Researcher: The target is an N-acetyltransferase domain-containing protein, and its site mixes greasy side chains, exposed backbone and charged groups. How can a minibinder cover the greasy parts without stranding polar ones away from water?

The target sequence is: MAVSDIEIRDDRAAGRLEGVTAGEVVGRIEYFVLEAPARALVPVHTIVEPAHEGQGIAGSLARELYGIARREGVTVAPLCPYVVKWAERHPDEAPAADPELLRAAKEWLVAHPGLF

The starting binder is: QTNDELILELKGMLNSHNILLFTEEQIEELKKKLEEIEKKIPSEERKEIIKKYREYLNGSPIEIEELSEKQIEVFDKLVELFEKETGKDYLDYY

In silico complex, binder last:
Amino acid sequence: MAVSDIEIRDDRAAGRLEGVTAGEVVGRIEYFVLEAPARALVPVHTIVEPAHEGQGIAGSLARELYGIARREGVTVAPLCPYVVKWAERHPDEAPAADPELLRAAKEWLVAHPGLF
Amino acid sequence: QTNDELILELKGMLNSHNILLFTEEQIEELKKKLEEIEKKIPSEERKEIIKKYREYLNGSPIEIEELSEKQIEVFDKLVELFEKETGKDYLDYY
């Protein structure tokens, strides 16, 4: 009964990658786009609705986020612990971000405390 | 009733905001949750890790890399406890 039939949509303007099943958002990755020193998608929250736990939704979202970045030619610089751990388990799908890029992402997030 | 409450608290921590904390309200809320989980953890080693993370929440922003690394370290230990108590793989579960 895993994640079959989940639709994943990217609301780039809102910085949300949403998992939808039966017309309902059941999980999401919230991210921002870092522009310097290089363009990157920075996941900061991974949220799965409690009623839909046990279905692998967060993993499907993480995989799609890296897929989007690959198709756009940009990096994922993960700050969200779920995505960090997912990437460690999937190094063939999740290229590591440069440490300088990760530092810039962390500094940006700390400088904008009201966004998340 | 101790195991079910621990599992609920662990799921709350794992499914809530898992980013760098930067407002006093967010930091205080996390400190309260960590204190409650610390009381329920049976392992003294894991208790000590949670305690160390609570202490780092008072740290200076100048140490952002260390804070973020400690945040991940605490998250890893919460994941280990979740997997021990539920028998489920954290990454596949969510």

Modeller: Every structure here, and every gain, loss or unchanged result, is calculated rather than measured. Each round alters the binder and is compared with the working design, the best so far.

Researcher: What does L91Q+Y93F do in the binder's tail?

Modeller: It comes out behind in the prediction. Q91 keeps leucine's packing against the target's Y82, K85, W86 and R89 and adds a hydrogen bond to Y82, but may be too polar there. F93, lacking a hydroxyl, loses the hydrogen bond to the target's E53.

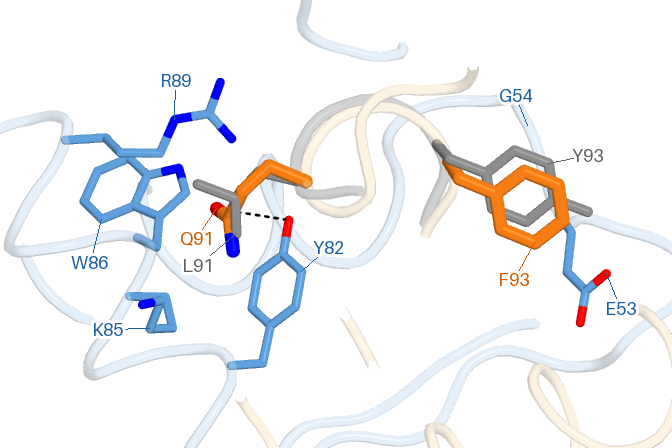
L91Q+Y93F near the target's E53, Y82 and W86, with old side chains gray, new ones orange and target residues blue. In every panel, a dashed line is a polar contact in that particular model; the description keeps to bonds found in a majority of the models.

Researcher: And N18T+D92L, both in loops?

Modeller: That is predicted to be very damaging. N18 originally rests on the target's P81, and D92 pairs its backbone with the target's G56. The variant has no reliable placement, so the cause is unclear.

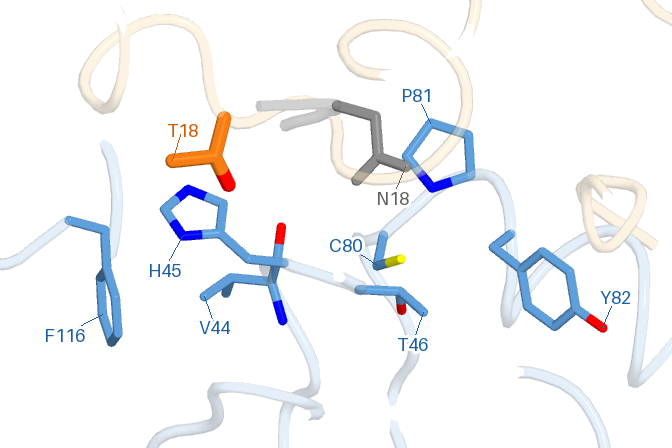
N18T, laid onto the earlier pose, near the target's H45, T46 and P81.

Researcher: What about I19M+F75A?

Modeller: It is expected to hurt badly, leaving the binding position uncertain. Loop residue I19 normally meets the target's V44 and H45, while F75, in helix 4, covers its P81 and K85. Alanine plausibly leaves a gap, though methionine may contribute.

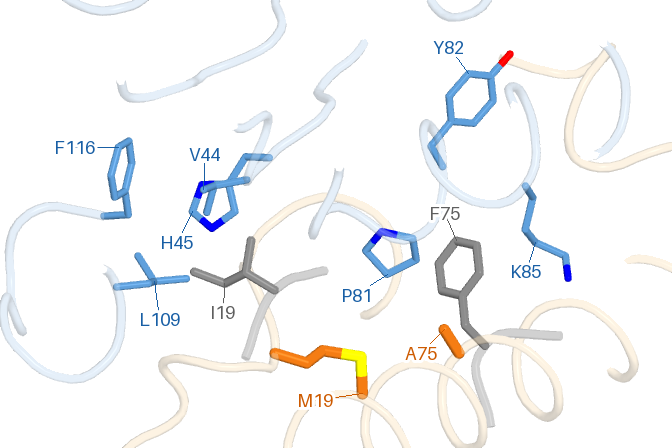
I19M+F75A with the target's V44, H45, P81 and K85.

Researcher: How does K11R+L20F fare?

Modeller: It falls behind in the prediction. In helix 1, R11 turns a glancing contact with the target's E53 into a salt bridge. Loop position 20 goes from grazing the target's K106 and L109 to packing on L79. Losses elsewhere, including binder I19 against target H45, may outweigh both.

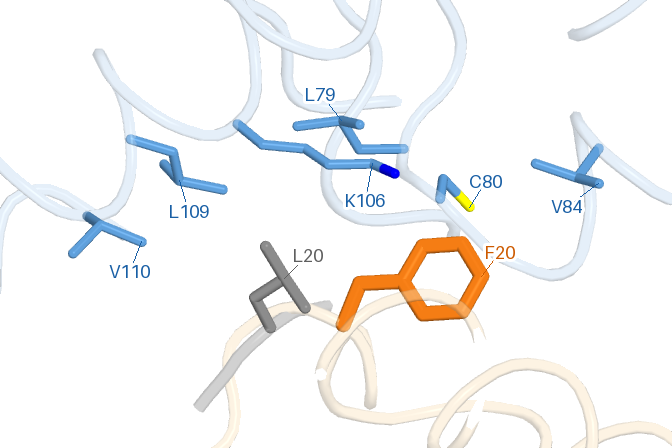
L20F beside the target's L79, K106 and L109.

Researcher: And N18E+E65S?

Modeller: The pair is predicted to destabilize the complex. E18 gives up the target's P81, and S65, in helix 4, replaces a salt bridge to the target's K106 with a hydrogen bond involving backbone. The binder also shifts.

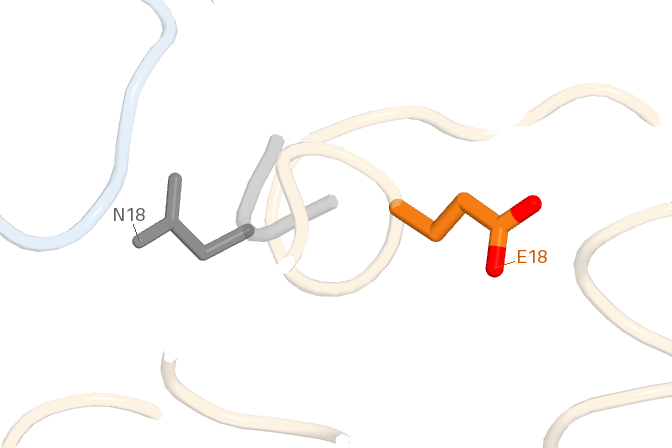
N18E, with the old binder laid onto the new pose and no target residue near enough to draw.

Researcher: What happens with Q26E+L91E?

Modeller: It is expected to hurt severely, and no dependable pose emerges. Q26, in helix 2, has no lasting target contact to lose. I suspect the charge replacing L91, since burying a carboxylate against the target's Y82 and W86 would be costly.

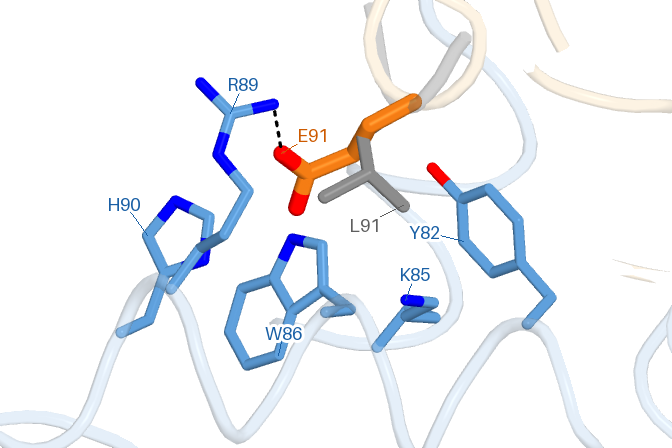
L91E among the target's Y82, K85, W86 and R89.

Researcher: And H17Y+L91W?

Modeller: This lands far behind in the prediction, without a trustworthy pose. H17, in helix 1, makes no steady target contact beforehand. Tryptophan might be too bulky for leucine's niche, but its effect isn't isolated.

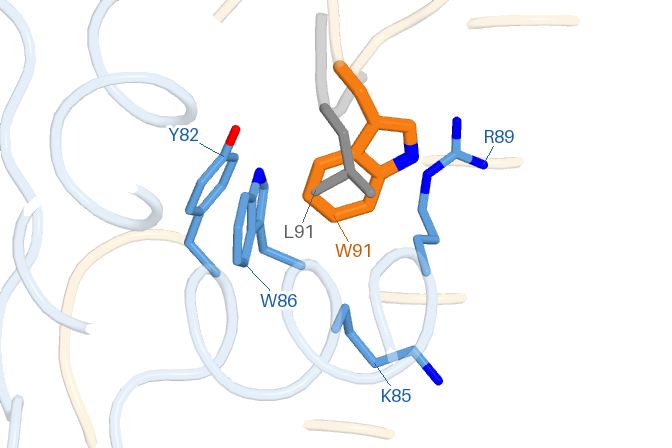
L91W with the target's Y82, K85, W86 and R89.

Researcher: What of L20W+F75Q?

Modeller: It is predicted to be damaging. W20 packs more fully than leucine, against the target's L79, K106 and L109, but Q75 keeps P81 while losing K85. The binder moves, and its N15 loses a hydrogen bond to the target's V48 backbone.

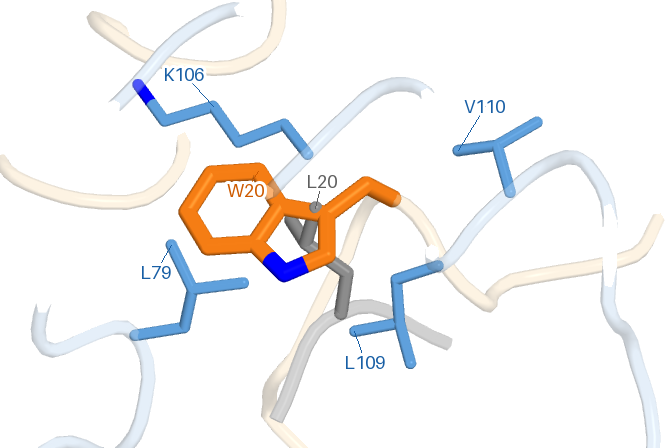
L20W against the target's L79, K106 and L109.

Researcher: And L20F+E65L?

Modeller: The prediction puts it behind. F20 settles on the target's L109 and V110, and L65 on its K106 and V110, but the salt bridge is gone and the pose shifts. Extra grease apparently doesn't compensate.

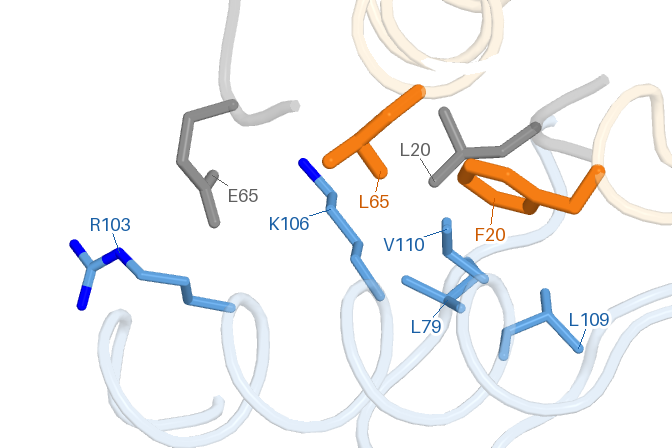
L20F+E65L near the target's K106, L109 and V110.

Researcher: What does L21I+I72Q give?

Modeller: It is predicted to be advantageous and becomes the working design. Neither residue at loop position 21 holds a target contact. In helix 4, Q72 keeps isoleucine's contact with the target's P81 and adds V84. Glutamine's reach may help, though I21 could act indirectly.

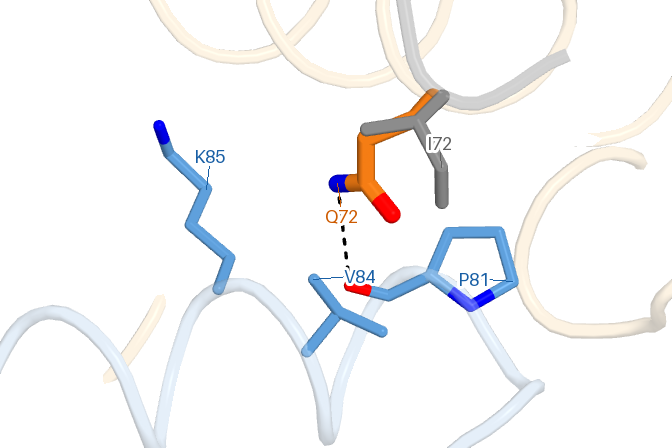
I72Q beside the target's P81, V84 and K85.

Researcher: From there, N15D+L91E?

Modeller: That is expected to hurt greatly. D15, in helix 1, loses asparagine's faint contact with the target's E53, perhaps through repulsion. E91 hydrogen-bonds to the target's H90 but no longer packs on its Y82, K85 or R89, again suggesting that leucine fits better.

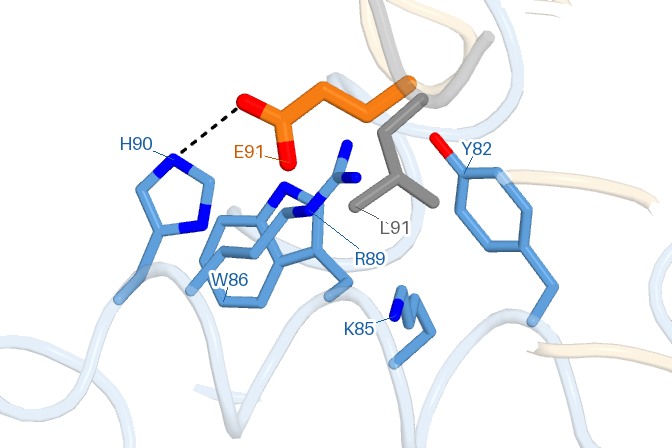
L91E with the target's Y82, W86 and H90.

Researcher: And N18E+Y94F?

Modeller: It is predicted to destabilize the complex sharply. In the working design, N18 pairs its backbone with the target's T46, and terminal Y94 lies against its V48 and E53. The variant cannot be placed confidently, so the added charge and missing hydroxyl both remain suspects.

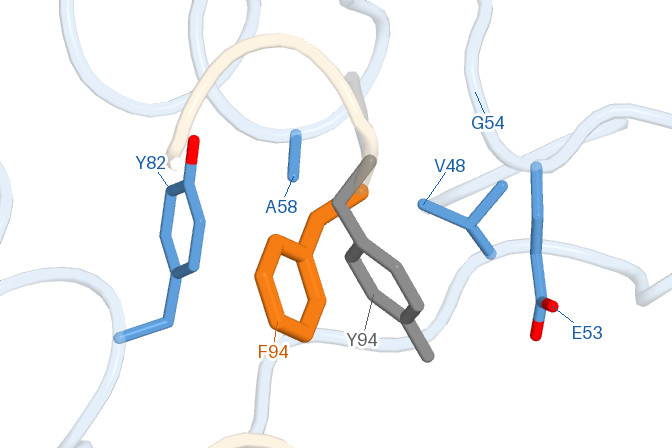
Y94F near the target's V48, E53 and Y82.

Researcher: How about L20D+E65V?

Modeller: It comes out far behind in the prediction. L20 now packs on the target's L79, whereas D20 merely brushes L109. V65 still touches the target's K106 but forfeits salt bridges to it and R103. Both changes seem chemically mismatched.

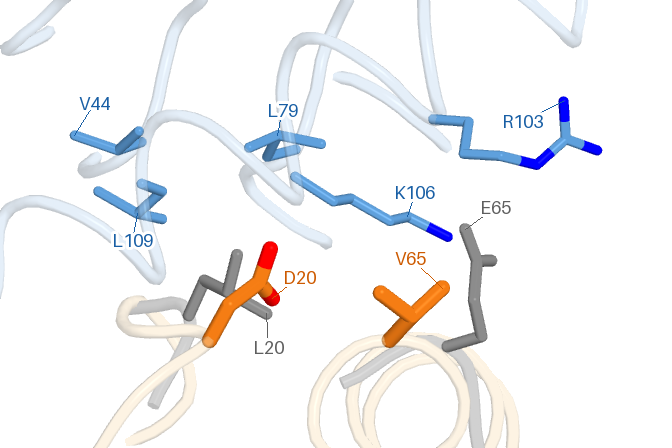
L20D+E65V with the target's L79, R103, K106 and L109.

Researcher: And E65D+F75M?

Modeller: This is expected to hurt. D65 preserves the salt bridges, but the shorter side chain stops packing on the target's K106. M75 retains only the target's P81, where phenylalanine also covers Y82 and K85. Charge alone seems insufficient.

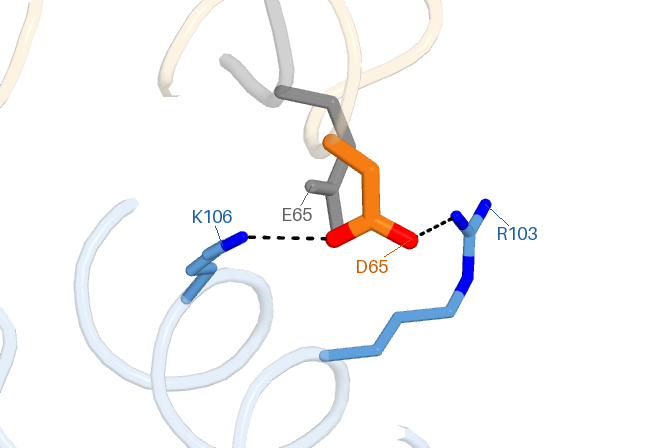
E65D facing the target's R103 and K106.

Researcher: What about I19V+Q72M?

Modeller: It is predicted to be damaging. The smaller V19 loses the target's H45 and only skims P81. M72 adds the target's K85 to glutamine's contacts, so lost packing at 19, or lost polarity at 72, may be responsible.

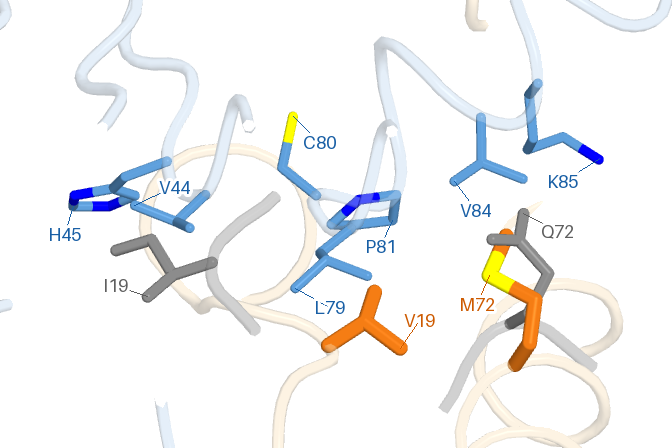
I19V+Q72M near the target's H45, P81, V84 and K85.

Researcher: And L20M+F22L?

Modeller: The pair trails in the prediction. M20 extends from the target's L79 to K106 and L109 and gains a backbone hydrogen bond with V44. Further along the loop, L22 loses phenylalanine's hold on the target's L109, which may cost more.

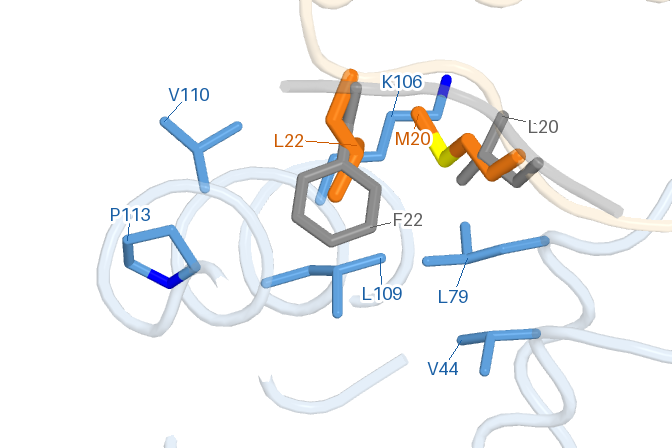
L20M+F22L with the target's V44, L79 and L109.

Researcher: What does L20Y+Q71H do?

Modeller: It comes out ahead in the prediction and is carried forward. Y20 keeps the target's L79, adds L109 and pairs its backbone with V44. Position 71, in helix 4, only grazes the target's P81 either way. Elsewhere, binder E83 gains a salt bridge to target R89, while binder E65 loses target R103. Tyrosine may be the driver, but other rings at 20 fall behind with different accompanying changes.

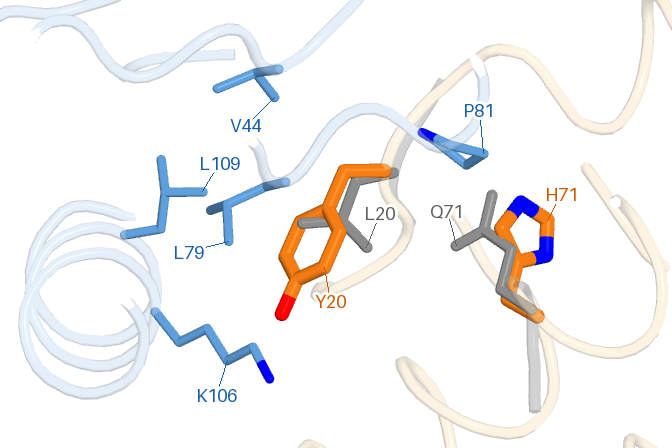
L20Y+Q71H near the target's V44, L79, P81 and L109.

Researcher: And E65P+Y94H?

Modeller: It is predicted to be severely damaging, with no credible pose. Proline removes the charge facing the target's K106 and may distort helix 4. Histidine probably cannot reproduce Y94's hydrogen bonds to the target's T46 and V48 backbone, or its broad packing.

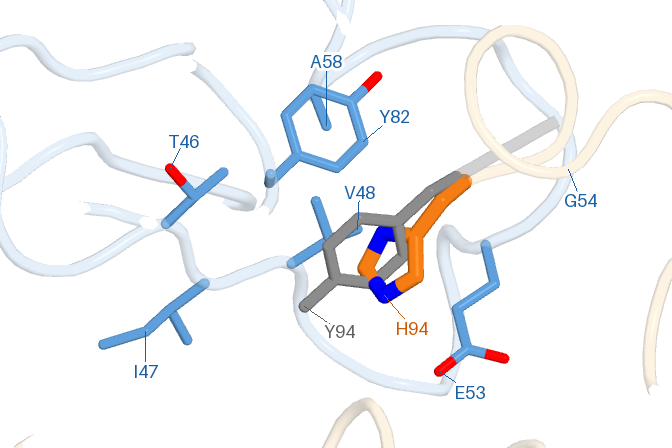
Y94H among the target's T46, V48, A58 and Y82.

Researcher: What about S16A+L30A?

Modeller: The prediction leaves it far behind. These positions, in helices 1 and 2, lack steady target contacts before and after, so the interface doesn't explain it. The binder's own fold may suffer.

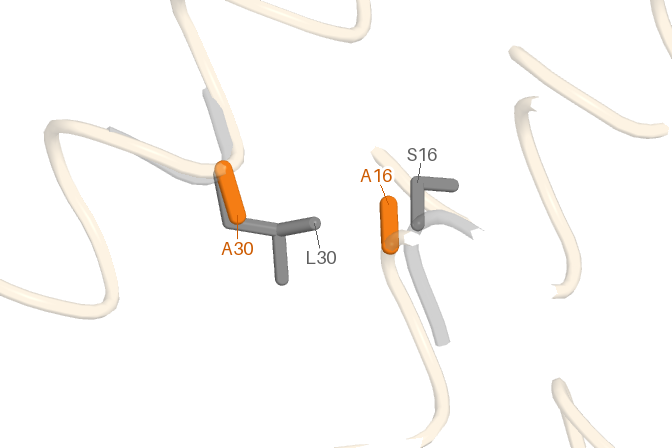
S16A+L30A, with no target residue close enough to draw.

Researcher: Which design is best overall?

Modeller: The one carrying L20Y+L21I+Q71H+I72Q, which comes out far ahead of the start, with a confidently predicted interface.

Its sequence is: QTNDELILELKGMLNSHNIYIFTEEQIEELKKKLEEIEKKIPSEERKEIIKKYREYLNGSPIEIEELSEKHQEVFDKLVELFEKETGKDYLDYY

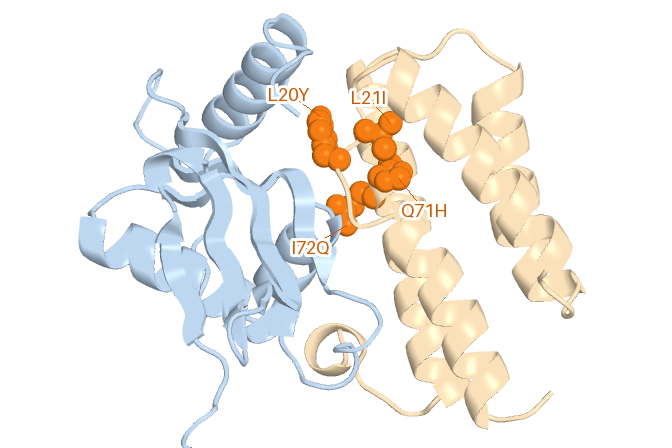
The final complex, target pale blue and binder pale orange, with side chains that differ from the start as orange spheres.

Researcher: So what does this target want?

Modeller: Since changes come in pairs, individual preferences are inferences. The predictions favor a tail with leucine at 91 against the target's Y82 and W86, backbone at 92 and 93 pairing along its G54 to G56, and tyrosine at 94 bonding to its T46 and V48 backbone. In the binder's loop, they favor I19 on the target's H45, with Y20 and F22 covering its L79, L109 and F116.

Along helix 4, they favor glutamine at 72, which finally hydrogen-bonds to the target's P81 backbone, and phenylalanine at 75 across its P81, Y82 and K85. Binder E65, D76 and E83 supply acids for the target's K106, K85 and R89. The predictions argue against acids at 15, 18, 20 or 91, smaller side chains at 19, 22 or 75, replacing E65 or Y94, and assuming that residues without target contacts are free to change.